# Reading a minibinder interface, mutant by mutant

The target is a thioredoxin domain-containing protein from the PVC group, possibly a single domain of it: MDPKTTNLVTKRERTIWADSWLYCEAPKLEVETWLSDVPDTKDKYILVEFWGTYCPPCRRSIPILNGFRKKFKDELVVIGISHEPVDVVKNFKEYKIEYYSAVDTQERMKKKLNVFGIPHIIIIEPKYGCIVWEGFPLLKGYELTEQTIEKILAVERKEKGK

The starting binder has 85 residues: MTKEEKLEKAKKLLEVVEKMPKLKDGIFEEQKKKLKKMLKEIVKSGKGISKEQMRDAHAFFLKLALSEEYGDNPLVKKGLEILYN

Modelled complex:
Amino acid sequence: MDPKTTNLVTKRERTIWADSWLYCEAPKLEVETWLSDVPDTKDKYILVEFWGTYCPPCRRSIPILNGFRKKFKDELVVIGISHEPVDVVKNFKEYKIEYYSAVDTQERMKKKLNVFGIPHIIIIEPKYGCIVWEGFPLLKGYELTEQTIEKILAVERKEKGK
Amino acid sequence: MTKEEKLEKAKKLLEVVEKMPKLKDGIFEEQKKKLKKMLKEIVKSGKGISKEQMRDAHAFFLKLALSEEYGDNPLVKKGLEILYN
């Protein structure tokens, strides 16, 4: 089955390599091991990327995610979750990961979302735990950008009294 | 939240949804109708809006808030305001 052959004309939908959970409550954040500090996610947006060290587009996303973490540090927690063993991810030195990093070889969140292609990102809003963005972050024409994140964050800023 | 506060929130959300015009996007319009029906049933029963029902209402308003067509709509903003406070 070719995930890129989907109908690009479907309104408000983009091709993704997972089940769509857009605007649904996200699965619980569950990992086996944190390679970084354990993040404090309270009252923050959470960006989770499912990735692997062997995955070229995942590697290309690393500097982009470093940038998101840096720019949106006060409002956004950025987390990479790999299904690979701890040693594989720890020995990955090609790119410096500056955001939170974890391993879950049991793929608990990934399996609930039925992710069959990586990288796959979800962004979770803090009030109700709903997924507000999902998909391949480098999908041409639908890239996850700083402008996209600004729009998402702006919804809560306005309602919380600026 | 008390049962009374949950019911008042449902009533306020219903007022917003009832004032909304027919939405041009058929999927959004269908979702609006489902939300309206849910809210009417809550208000009629007097039970108050559950956490799950709040999440469903939030999803509807949030998706409109992030749309190009309805992102600045005052009724959408009002719906989110009710849900966040």

Binder helices 3 and 4 meet a site that includes the target's Y23, strand residues E125, C130 and V132, loop residues K127 and Y128, and the helix bearing K151 to E159. All structures and changes in binding are computed, with no experimental confirmation. Swaps always refer to the binder.

## 1. M54L/A59Y/L66D

What happens when three helix 3 residues change? M54 rests on target Y128, A59 grazes Y23, and L66 lies against K151, I152 and V155.

Result: Computed binding goes down, and the mutant has no reliable placement. Putting a charge beside nonpolar I152 and V155 may be costly, though no swap is isolated.

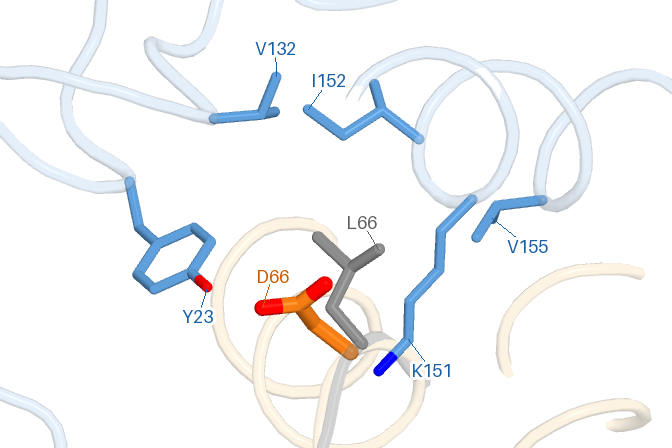
L66D overlaid on the earlier pose near Y23, K151, I152 and V155, with the old side chain gray, the new one orange and target residues blue. Each close-up shows one of several predicted models, with close polar atoms joined by dashes; some don't hold up in repeat predictions, and the text doesn't count them.

## 2. H58N/S67E/N85D

How do these polar swaps fare? H58 contacts target E125 and Y128, while S67 skims K151 and N85 skims E159.

Result: Computed binding holds about level, so the starting design stays. N58 hydrogen-bonds to target E125 and still meets Y128, perhaps offsetting contacts lost with V132 and E159.

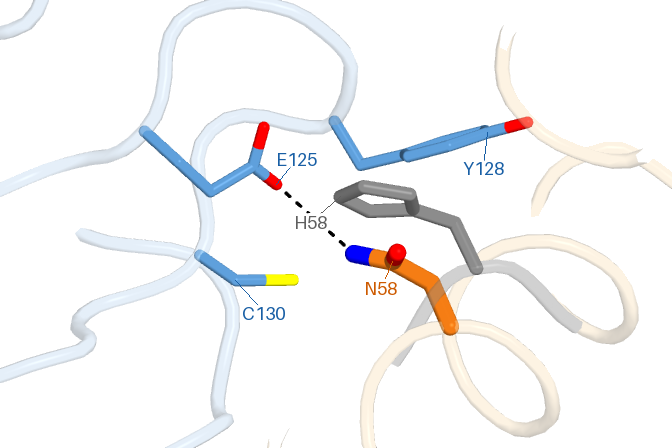
H58N beside target E125, Y128 and C130.

## 3. A65K/L66A/Y84I

What follows from changing both helices? A65 and L66 share target V155, and Y84 leans on K127, Y128 and E159.

Result: The mutant badly underperforms in silico, and its pose is uncertain. Shrinking both L66 and Y84 probably strips away useful packing.

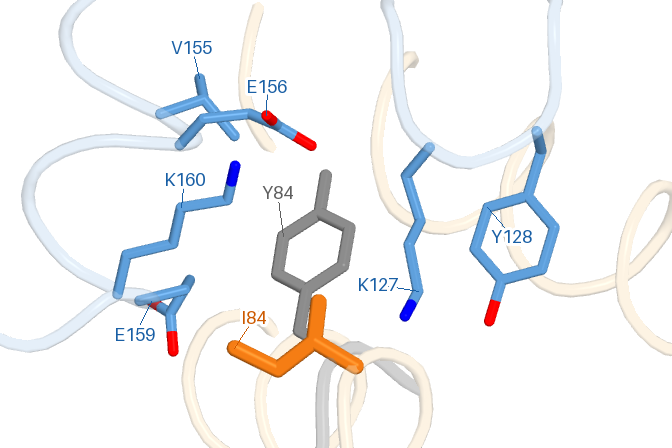
Y84I overlaid on the earlier pose near target K127, Y128, E156 and E159.

## 4. L83Y

Does an aromatic ring suit position 83? L83 sits against target Y128, with a backbone hydrogen bond to it.

Result: Computed binding goes down sharply, with no dependable pose. This swap alone is responsible, possibly because tyrosine is too bulky for the space.

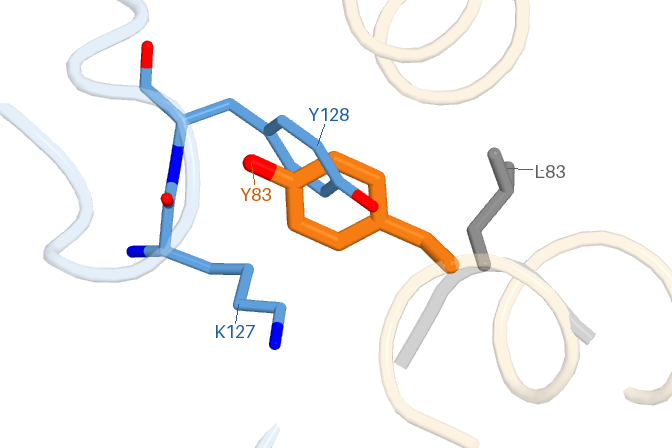
L83Y overlaid on the earlier pose beside target K127 and Y128.

## 5. L66N/S67E/D72K

What if the end of helix 3 and the next loop change? L66 covers target K151, I152 and V155, S67 brushes K151, and D72 brushes K158.

Result: Computed binding goes far down, and placement is uncertain. S67E was tolerated in mutant 2, so suspicion falls on polar N66 or on K72 repelling target K158.

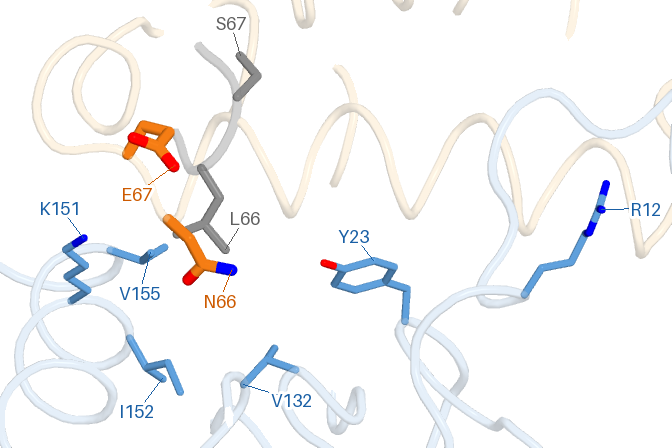
L66N/S67E with target R12, Y23, K151, I152 and V155.

## 6. A65K/D72P/L83M

How does the binder take these swaps? A65 touches target V155, D72 lies near K158, and L83 meets Y128.

Result: It underperforms in silico. With no trustworthy pose, there are no contacts to explain why.

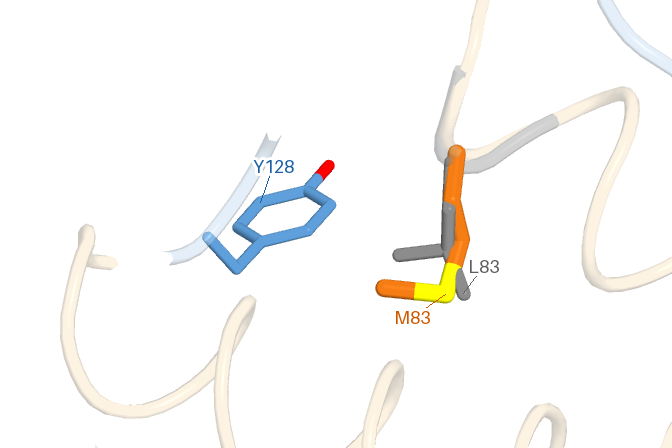
L83M overlaid on the earlier pose next to target Y128.

## 7. E68Q/L80I/E81D

Do conservative swaps matter? E68 grazes target K151. L80 contacts E159, while E81 makes a backbone hydrogen bond with that residue despite their like charges.

Result: Computed binding goes down and the pose becomes unreliable. Helix 4 may suffer, since isoleucine and aspartate favor helices less than the residues they replace.

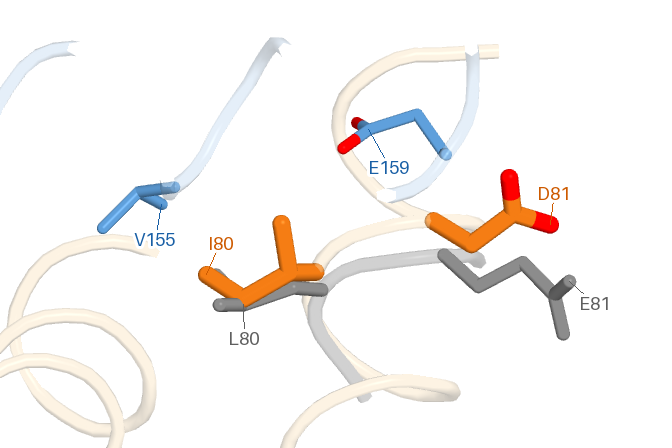
L80I/E81D near target V155 and E159.

## 8. K77I

What does an uncharged residue do here? K77, on helix 4, sits close to the target's K158, another positive charge.

Result: The mutant outperforms the start in silico and becomes the best design so far. I77 lies against target K158, likely replacing repulsion with nonpolar contact, although a few contacts elsewhere lapse.

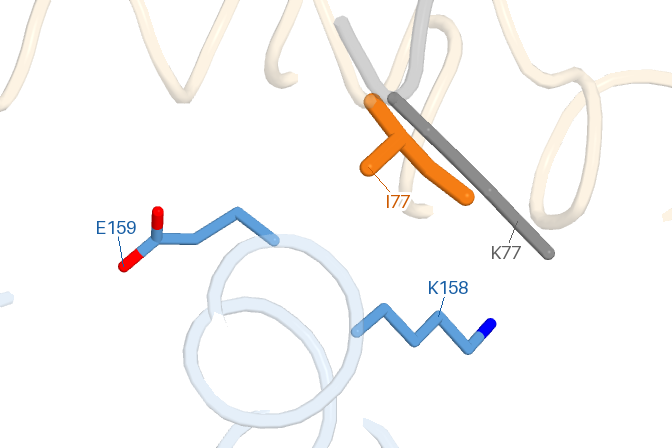
K77I beside target K158 and E159.

## 9. Q31N/D56F/H58F

What comes of a shorter amide and two phenylalanines? Q31 and D56 have no lasting target contact, and H58 meets E125, Y128 and C130.

Result: Computed binding goes up strongly, and all three swaps are carried forward. F56 covers target T6, N7 and L8. N31 touches L8 and V9 and hydrogen-bonds to the V9 backbone, while F58 keeps E125 and Y128. Engaging the target's N-terminal loop probably explains the gain, but the credit cannot be divided.

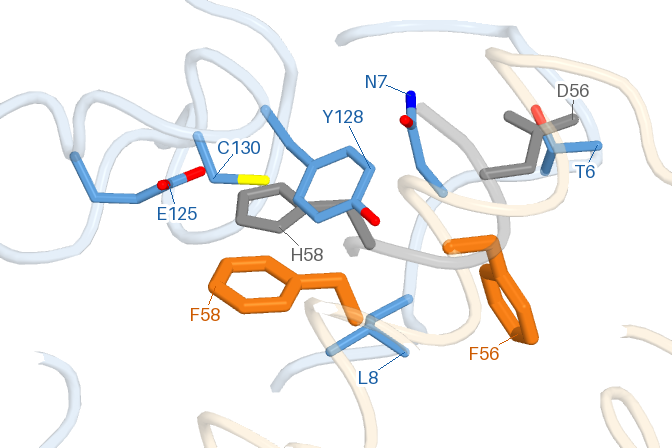
D56F/H58F with target T6, N7, L8, E125 and Y128.

## 10. G46K/M54E/L66F

How do two charges and a ring fare? G46 makes no steady contact, M54 touches target Y128, and L66 meets K151 and V155.

Result: This mutant underperforms the best design so far in silico. E54 hydrogen-bonds to target Y128, and F66 reaches Y23, V132 and I152 but loses the backbone hydrogen bond to K151. That loss may outweigh the additions.

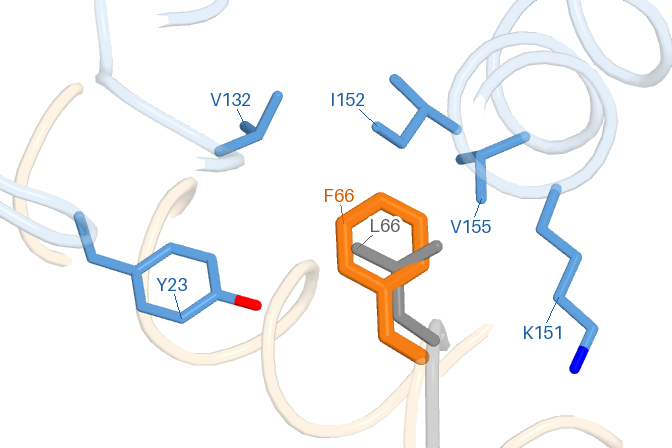
L66F among target Y23, V132, K151, I152 and V155.

## 11. Y84W

Does ring size matter at position 84? Y84 contacts target K127, E156 and E159, with a backbone hydrogen bond to K127.

Result: Computed binding goes down steeply. W84 keeps those partners, so local contacts do not explain the drop. Distant contacts with target T6, L8 and V9 disappear, suggesting that the larger ring nudges the binder.

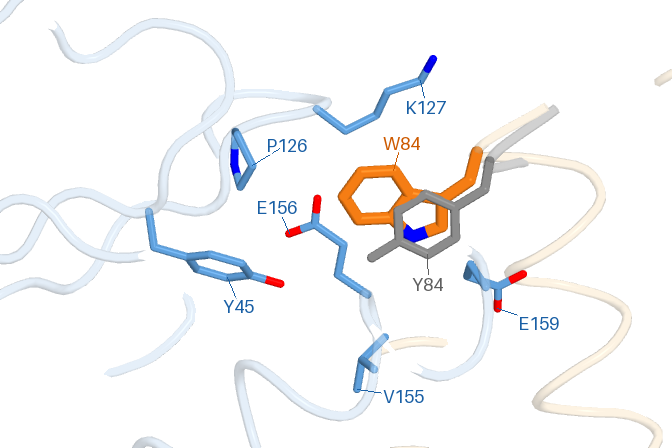
Y84W near target K127, E156 and E159.

## 12. L66F

What does this swap do alone? L66 lies against target K151 and V155, with a backbone hydrogen bond to K151.

Result: Alone, it underperforms in silico. F66 gains target Y23 and I152 but again gives up K151. Leucine's shape seems to fit better than a ring.

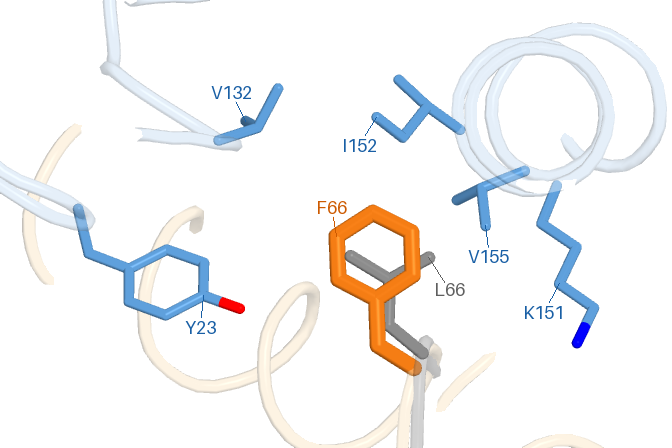
L66F with target Y23, K151, I152 and V155.

## 13. K22P/F28A/G71K

Do positions outside the interface count? None of K22, F28 and G71 touches the target consistently.

Result: Computed binding goes up, making this the best design so far. K71 only skims target K158, and P22 and A28 make no steady contact. Binder L66 picks up Y23 and I152, while K34 loses a hydrogen bond to N7. The benefit may come indirectly, through the binder's shape.

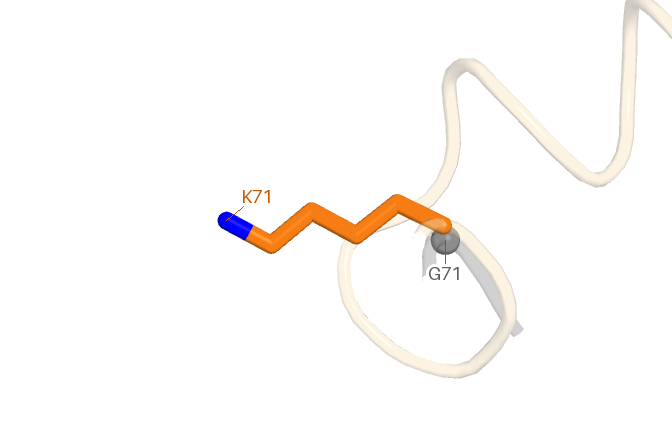
G71K, with no target residue close enough to be drawn.

## 14. E30K/L80Y/Y84F

What about a charge reversal and two swaps in helix 4? E30 rests on target V9, L80 grazes V155 and E159, and Y84 meets K127, E156 and E159.

Result: The mutant underperforms in silico by a wide margin. Y80 settles against target V155 and E159, but F84 retains only the backbone bond at K127. Binder I27, K30 and N31 all lose V9, a plausible cause.

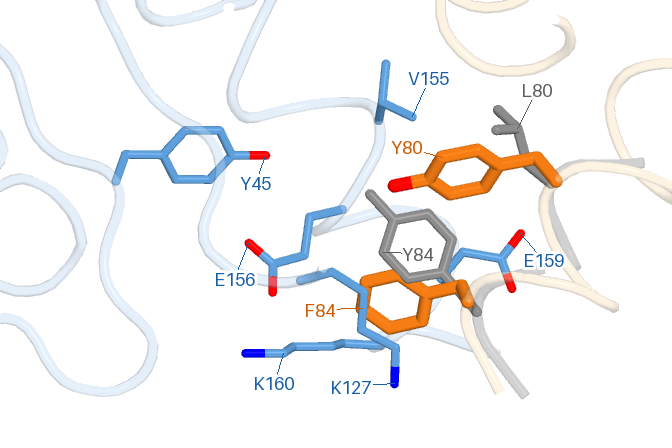
L80Y/Y84F near target K127, V155, E156 and E159.

## 15. E30D/F58Y/K63E

How do two acids and an added hydroxyl fare? E30 touches target V9, F58 meets E125 and Y128, and K63 lies against L8 and Y23.

Result: Computed binding goes down heavily, and the pose shifts. D30 hydrogen-bonds to target T10, Y58 hydrogen-bonds to E159, and E63 forms a salt bridge with R12. These apparently fail to replace the packing lost on L8, V9 and K11.

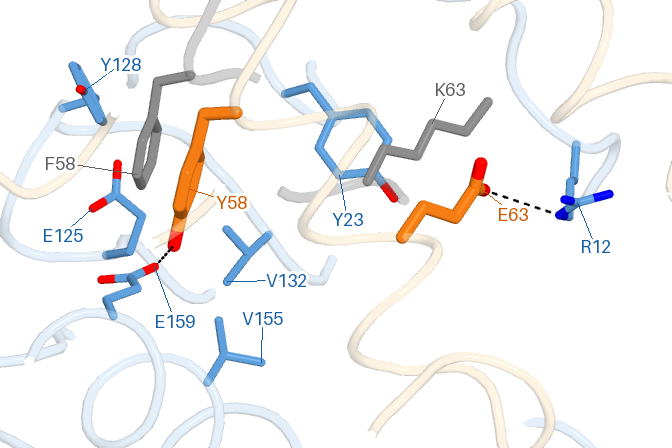
F58Y/K63E with target R12, Y23, E125, Y128 and E159.

## What this target wants

The best design overall is mutant 13, carrying K22P/F28A/Q31N/D56F/H58F/G71K/K77I. It far outperforms the start in silico and has a confidently predicted interface.

Its sequence is: MTKEEKLEKAKKLLEVVEKMPPLKDGIAEENKKKLKKMLKEIVKSGKGISKEQMRFAFAFFLKLALSEEYKDNPLVIKGLEILYN

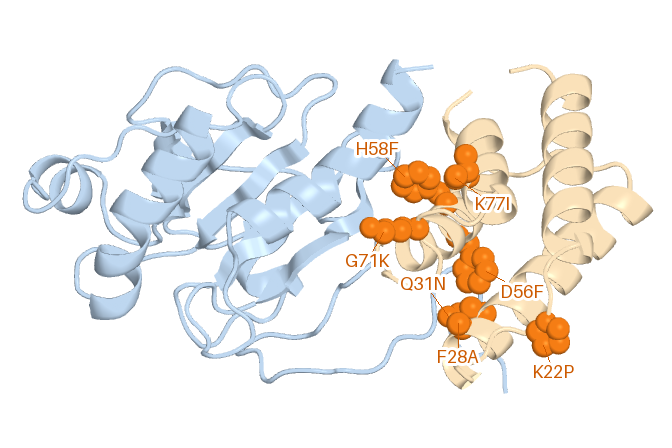
The final complex, with the target pale blue, the binder pale orange and changed side chains as orange spheres.

The predictions favor covering the target's T6 to K11 loop with binder I27, E30, N31 and F56, combining nonpolar contact with a hydrogen bond to the V9 backbone. In the center, binder M54, R55 and F58 surround target Y128, and R55 forms a salt bridge with E25. Nonpolar L62 and L66 cover target Y23 and V155.

Leucine is the preferred residue tried at binder positions 66 and 83, and tyrosine at 84. Near target K158, the predictions favor isoleucine over lysine at 77, and binder D72 supplies a salt bridge.

They disfavor bulkier side chains at 66, 83 and 84. Less certainly, because these swaps came in groups, they also disfavor small or polar residues at 66 and new polar bonds gained at the expense of packing on target L8 and V9.